Interviewer: The target is 5-formyltetrahydrofolate cyclo-ligase from Spiribacter.

Its sequence is: MTREPRDPATAAHKQALRQSLRAARRAVRGRAAAQAAAALTWRVQHLPIWQRARVVGLFLSGDGEIETTALIHAAHQAGKHVALPVIRPPRGQRGRRAVLQQGALVFRDYQPGDALRPGWLGIPEPIRTHRRVIPLNTLDLLLMPLVGFDDQGHRLGMGGGFYDRTLAARTRFRRPRLVGIAHACQQVSALPSEPWDQPLEACVTDQRTLTW

The starting minibinder is: DEDEAEAEALADELEEYADRLREQMADGRRNQQAVFKRLRAASALLWALQGGEYDEEHEEYFEDAEANATDGEDREELEELKELRRRALRFLQ

Structure prediction before any mutation:
Amino acid sequence: MTREPRDPATAAHKQALRQSLRAARRAVRGRAAAQAAAALTWRVQHLPIWQRARVVGLFLSGDGEIETTALIHAAHQAGKHVALPVIRPPRGQRGRRAVLQQGALVFRDYQPGDALRPGWLGIPEPIRTHRRVIPLNTLDLLLMPLVGFDDQGHRLGMGGGFYDRTLAARTRFRRPRLVGIAHACQQVSALPSEPWDQPLEACVTDQRTLTW
Amino acid sequence: DEDEAEAEALADELEEYADRLREQMADGRRNQQAVFKRLRAASALLWALQGGEYDEEHEEYFEDAEANATDGEDREELEELKELRRRALRFLQ
Repeated sequence: MTREPRDPATAAHKQALRQSLRAARRAVRGRAAAQAAAALTWRVQHLPIWQRARVVGLFLSGDGEIETTALIHAAHQAGKHVALPVIRPPRGQRGRRAVLQQGALVFRDYQPGDALRPGWLGIPEPIRTHRRVIPLNTLDLLLMPLVGFDDQGHRLGMGGGFYDRTLAARTRFRRPRLVGIAHACQQVSALPSEPWDQPLEACVTDQRTLTW
Repeated sequence: DEDEAEAEALADELEEYADRLREQMADGRRNQQAVFKRLRAASALLWALQGGEYDEEHEEYFEDAEANATDGEDREELEELKELRRRALRFLQ
């Protein structure tokens, strides 16, 4: 249930979609997952937006998400700065529910050889000092995970709203440009959208590139 | 409100400053770390002018930018950034 539930039927529909789409992406394993990651990496590198970007937000894959390790390496080989998301709890609140309902992301610089540690909700994060945070509007391009996306550029996340809350502050920024990356099986024909949802400029899968 | 208009104009200047730095990074002719450190500092000011938090961590970005200035162009750009910072500070809490 969201903090401001819009419609119980819509919330139930989104939850059912999350369950089925997460199961579908987790079913991509082994050689198929490796082939998907390679195809995704190739497609992303052929985007002009990627080629021009100097500061890129990426993520470390979990829960069946398409693998991003090769893409992170490609960014570093091209001399780009890479930033990874770190959950920040709301001010004055440290419980898991408060984090899930009100937490946001900061982006922390990640350099080759940096060590990782488990962060909030078990999400790996760089160990480096707080001086390695990169403000959101420093990013040229943000490559975002998702559970599902549709033909109109809407995306369905894990339900925590971390990316949407983080992106809400960028009302006057031209940057970052938002691109989703996912397995092809995560595409659906239409998704319910909410007023706080941030639409994607593009989505890249192992099989296609879609722009809106 | 005159203060709001001044903050908006300063945000526009910071955004133009940041855009120049991005072009320098894309051009590839400048030291990438030096330019990145200034871009990060400028972005923190812009974030703060839009209502974002601004604290000691963000102030340290300016120390990093200064430490990474490698030539006269870097230092000239750093002085411009320091002036933008000085003007921005009266709007920050």

Designer: Every structure and outcome here is a computed prediction, untested by experiment.

Interviewer: The first round is Leu46Ala, where the binder's leucine rests against the target's Phe173. Is binding weaker or stronger?

Designer: Neither, by prediction, so the starting design remains the current lead. Alanine only grazes target Asn137 and Phe173, but binder Glu15 now meets that ring, perhaps compensating.

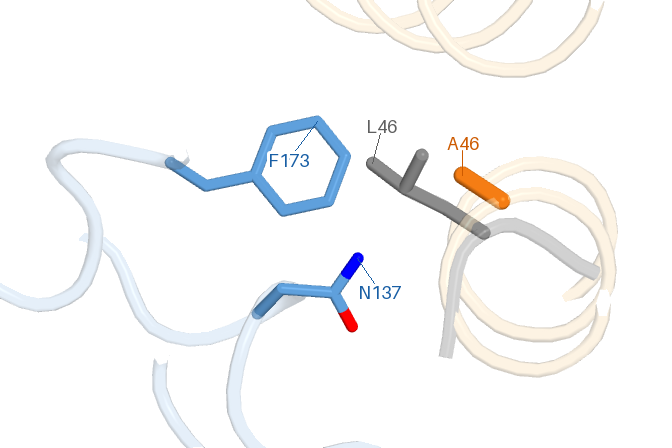
Leu46Ala beside target Asn137 and Phe173, with the old side chain gray, the new one orange and target residues blue. Throughout, dashed lines are the polar contacts of just the one model drawn; the text goes by what most predictions agree on, which may be fewer bonds.

Interviewer: Binder Phe36, on helix 2, nestles against target Val55, His81 and Ile134. Is binding impaired by Phe36Gln?

Designer: Yes, severely in the prediction, so Phe36 stays. No reliable binding arrangement emerges. Polar glutamine probably cannot replace a ring on this largely hydrophobic patch.

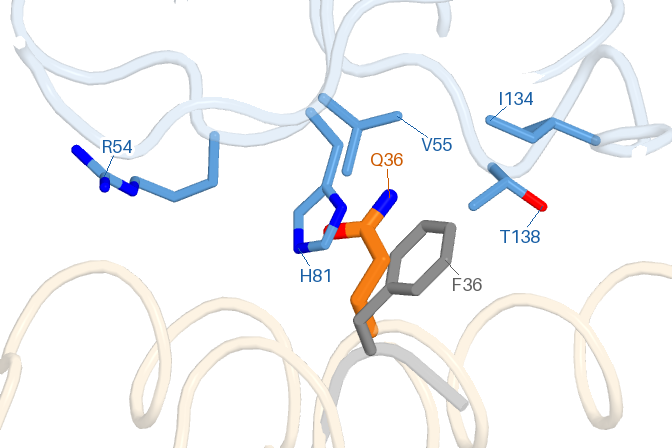
Phe36Gln, laid onto the earlier pose, near target Val55, His81 and Ile134.

Interviewer: Binder Gln33 brushes target His81 and Gln111. Would Gln33Asn make a stronger or weaker candidate?

Designer: Neither; it is predicted to be equivalent and is not kept. The shorter amide still brushes His81, suggesting a peripheral position.

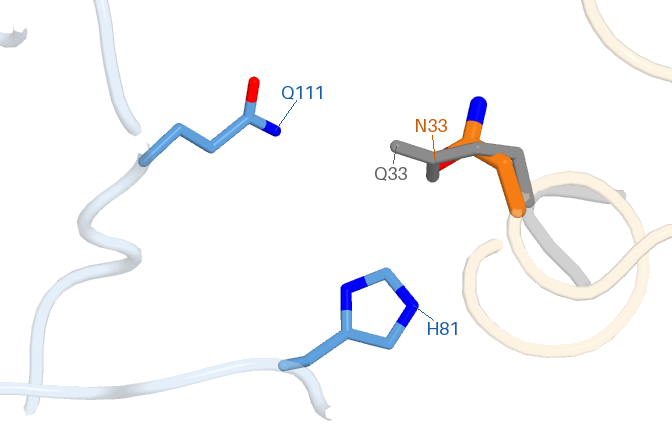
Gln33Asn near target His81 and Gln111.

Interviewer: Binder Ala44 only just reaches target Pro135. Could Ala44Phe cost some grip?

Designer: No, the predicted grip tightens, and this becomes the current lead. The ring itself hardly meets Pro135, but binder Trp47 gains packing against target Leu136 and Asn137. The benefit may be indirect, through how helix 2 sits.

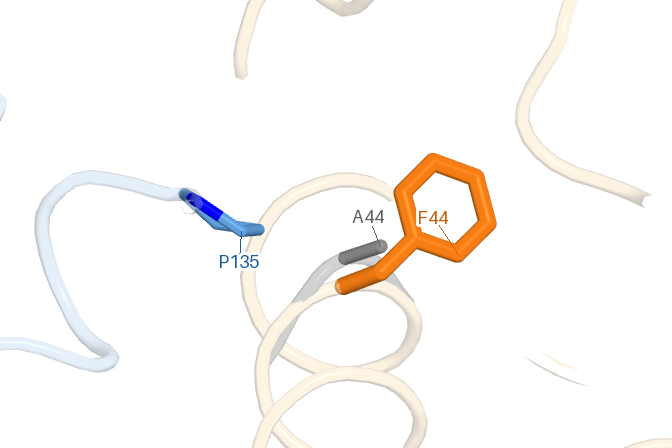
Ala44Phe beside target Pro135.

Interviewer: Binder Gln50 lies against target Arg172 and Phe173, with a backbone hydrogen bond to the arginine. If the current lead acquires Gln50Leu, which way does binding move?

Designer: Downward, the model predicts, so Gln50 stays. Leucine touches both residues, but the hydrogen bond goes, as does binder Trp47's contact with target Asn137. A polar side chain may suit the charged surroundings better.

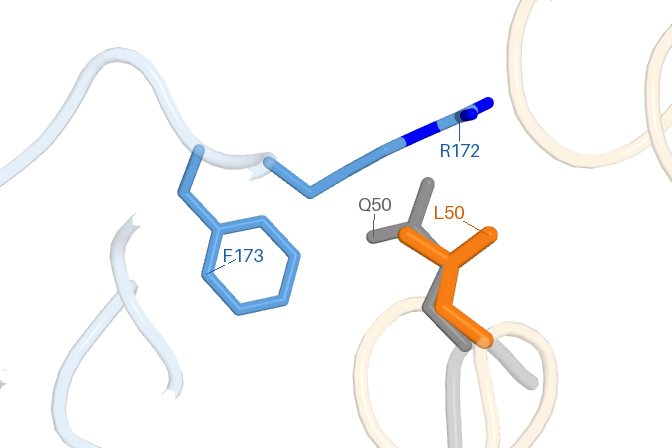
Gln50Leu beside target Arg172 and Phe173.

Interviewer: Binder Ala26 skims target Arg54, while binder Leu46 rests on target Phe173. Does Ala26Ile + Leu46Ala reduce affinity?

Designer: No, predicted affinity increases, and both substitutions enter the current lead. Ile26 presses against Arg54, whose long hydrocarbon stem can accommodate a nonpolar neighbor. Ala46 makes only glancing contacts, while binder Glu15 engages target Asn137 and Phe173, and binder Asp12 pairs with target Arg172. This round alone cannot divide the credit.

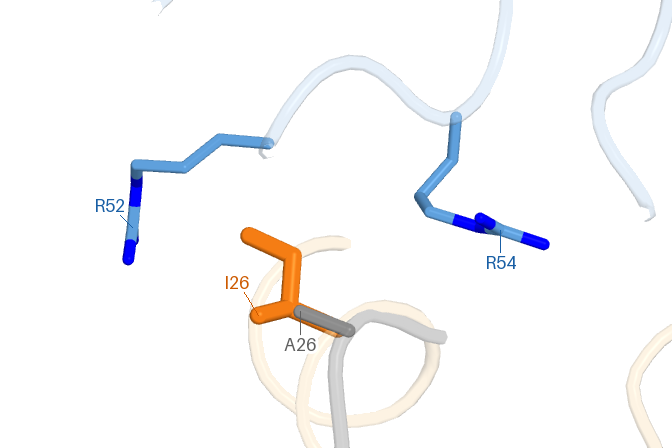
Ala26Ile near target Arg52 and Arg54.

Interviewer: Gly51, in a binder loop, has no lasting target contact. Weaker or stronger with Gly51Gln?

Designer: Neither, as modelled, and glycine stays. Glutamine hydrogen-bonds to the backbone of target Ala169, but losses elsewhere, including binder Asp12's salt bridge to target Arg172, may cancel the gain.

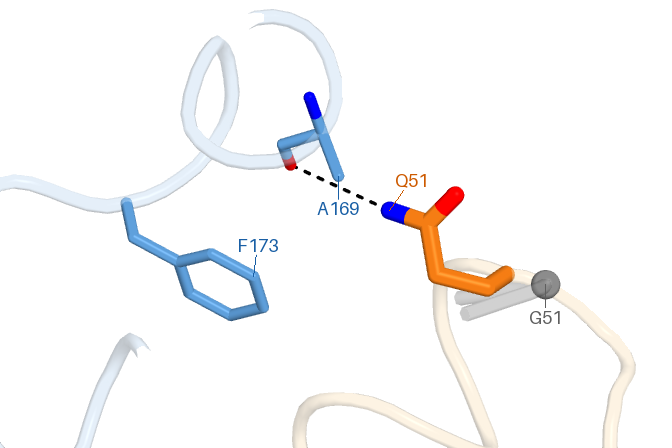
Gly51Gln near target Ala169 and Phe173.

Interviewer: Binder Ala5, early in helix 1, also lacks a steady partner. Is binding impaired by Ala5Glu?

Designer: No, predicted binding is preserved, and the current lead stands. Glutamate finds no partner either, probably because it lies too far from the target.

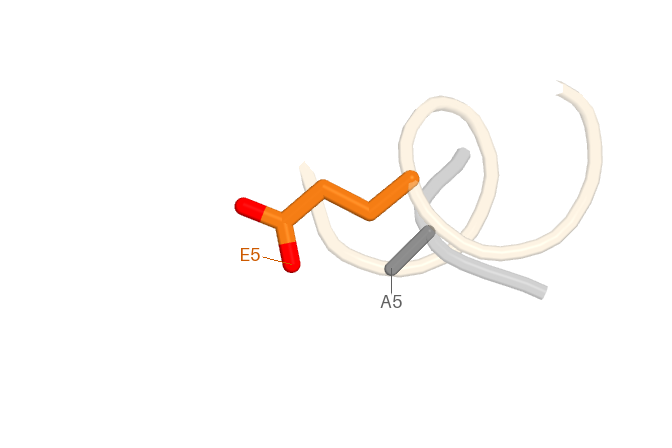
Ala5Glu, with no target residue close enough to draw.

Interviewer: Binder Gln32 grazes target Arg54 and His81, and binder Trp47 lies across target Leu136, Asn137, Ala169 and Arg170. Would Gln32Trp + Trp47His be a stronger or weaker candidate?

Designer: Far weaker, by prediction, and the pair is dropped. The binder has no dependable placement, leaving no new contacts to interpret. Histidine may cover too little surface, or tryptophan may crowd position 32; the two effects cannot be separated.

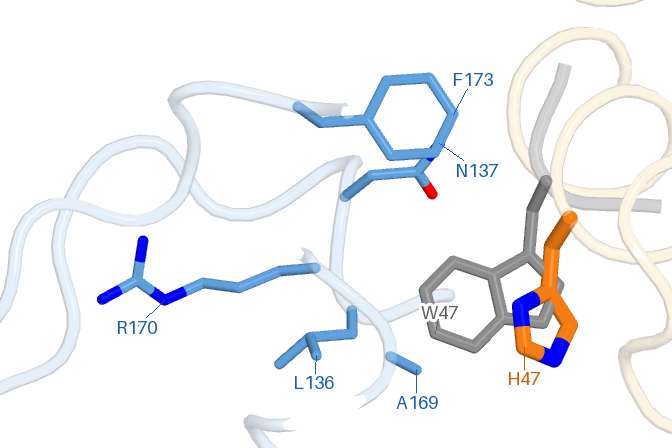
Trp47His near target Leu136, Asn137, Ala169, Arg170 and Phe173.

Interviewer: Binder Ile26 leans on target Arg54. Could reverting it with Ile26Ala cost some grip?

Designer: Yes, the modelled grip loosens sharply, so Ile26 stays. Alanine scarcely reaches Arg54, and binder Trp47 loses target Leu136 and Asn137. This isolates isoleucine's value in the earlier pair, and suggests that its packing on helix 1 also steadies helix 2 against the target.

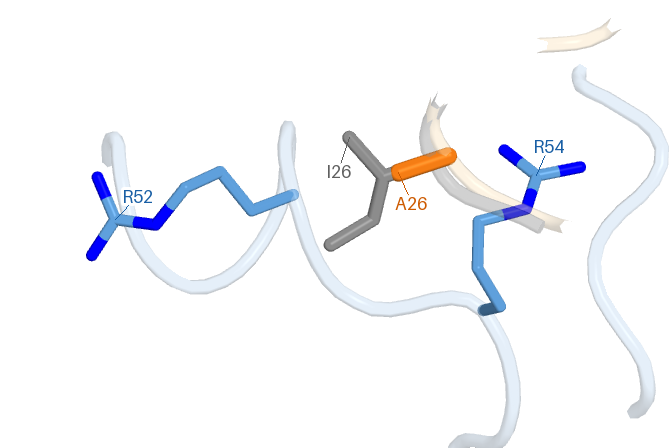
Ile26Ala near target Arg52 and Arg54.

Interviewer: Binder Arg22 forms a salt bridge with target Asp140, hydrogen-bonds to target Asn137's backbone, and lies against target Arg175 despite their like charges. Where would binding go with Arg22Trp?

Designer: Steeply downward, the prediction says, so it is discarded. No convincing complex forms. Tryptophan offers bulk but no positive charge for Asp140, and its rigid ring may fit poorly.

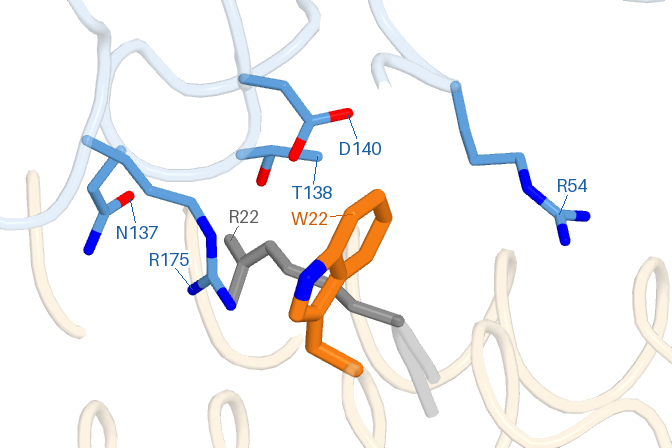
Arg22Trp near target Asn137, Thr138, Asp140 and Arg175.

Interviewer: Arg22Gln puts a flexible, polar residue in place of that same partner of target Asp140. Does it reduce affinity?

Designer: Yes, computed affinity falls greatly, and Arg22 stays. Again the binder finds no trustworthy position. Since both a ring and a neutral amide fail, arginine's charge and reach are probably what matter.

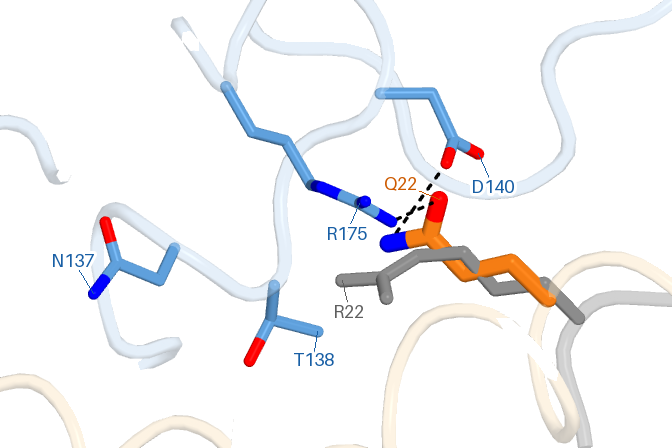
Arg22Gln near target Asn137, Thr138, Asp140 and Arg175.

Interviewer: Binder Gln50 now contacts target Thr171, Arg172 and Phe173, hydrogen-bonding to Arg172. Weaker or stronger with Gln50Asn?

Designer: Neither, in the model, so glutamine remains. Of those contacts, asparagine keeps only Phe173, while binder Glu60 gains a salt bridge to target Arg132. Considering leucine's result in an earlier lead, polarity may matter more here than any particular hydrogen bond.

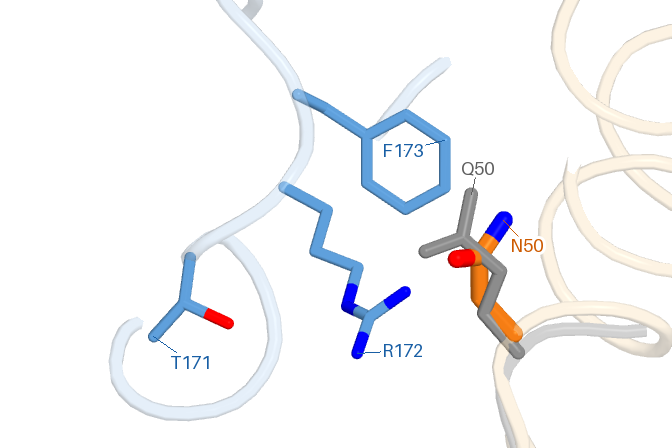
Gln50Asn beside target Thr171, Arg172 and Phe173.

Interviewer: Binder Ala11, on helix 1, lightly touches target Arg172. Is binding impaired by Ala11Val?

Designer: Not at all; predicted binding is enhanced, making this the current lead. Valine merely brushes target Phe173. Binder Arg22 gains a hydrogen bond to target Thr138's backbone, while binder Glu15 loses one to target Asn137. These contacts do not clearly explain the gain.

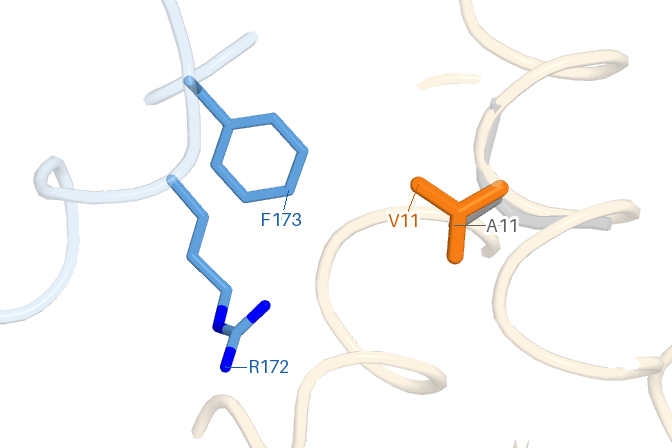
Ala11Val near target Arg172 and Phe173.

Interviewer: Binder Phe36 still covers target Val55, His81 and Ile134. Would Phe36Pro give a stronger or weaker candidate?

Designer: A much weaker one is predicted, so the ring stays. The model cannot place this variant with confidence. Like glutamine, proline removes the aromatic surface, and it may also distort helix 2.

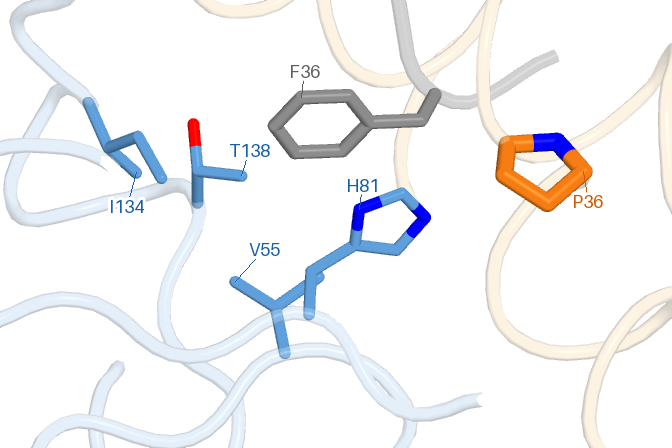
Phe36Pro near target Val55, His81, Ile134 and Thr138.

Interviewer: Binder Met25 rests against target Arg54. Could Met25Asn cost some grip?

Designer: Yes, the computed grip loosens greatly, and Met25 is retained. Asparagine hardly reaches Arg54, binder Ile26 loses its packing there, and binder Glu23 loses its salt bridge to target Arg52. A long, nonpolar side chain seems to support this whole patch.

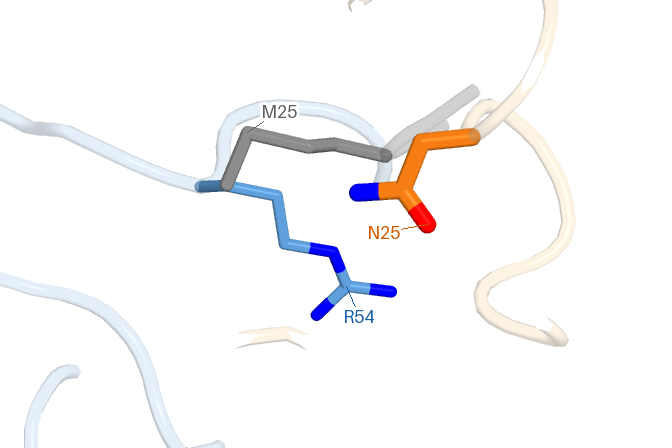
Met25Asn beside target Arg54, with the old binder laid onto the new pose.

Interviewer: Which design comes out best overall?

Designer: The one carrying Ala11Val + Ala26Ile + Ala44Phe + Leu46Ala. It is predicted to bind far better than the start, with a confidently modelled interface.

Its sequence is: DEDEAEAEALVDELEEYADRLREQMIDGRRNQQAVFKRLRAASFLAWALQGGEYDEEHEEYFEDAEANATDGEDREELEELKELRRRALRFLQ

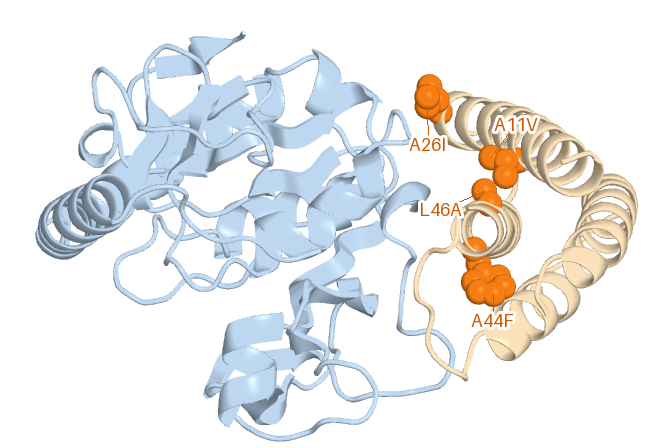
The final complex, with the target pale blue, the binder pale orange and side chains that differ from the start as orange spheres.

Interviewer: What does this target want from a binder?

Designer: On binder helix 1, the predictions favor arginine at 22, reaching target Asp140 and the nearby backbone, and sizeable nonpolar residues at 25 and 26 against target Arg54. On helix 2, they favor phenylalanine at 36 over target Val55, His81 and Ile134. Binder Trp47 also looks worth keeping for its broad packing, though it is never changed alone.

Binder Phe44 and Val11 help despite little direct contact, position 50 appears to prefer an amide to leucine, and position 46 tolerates alanine. The substitutions at 5, 33 and 51 make little difference. Above all, the predictions argue against neutralizing Arg22, shortening the side chains at 25 or 26, or trading Phe36 for a polar or helix-breaking residue.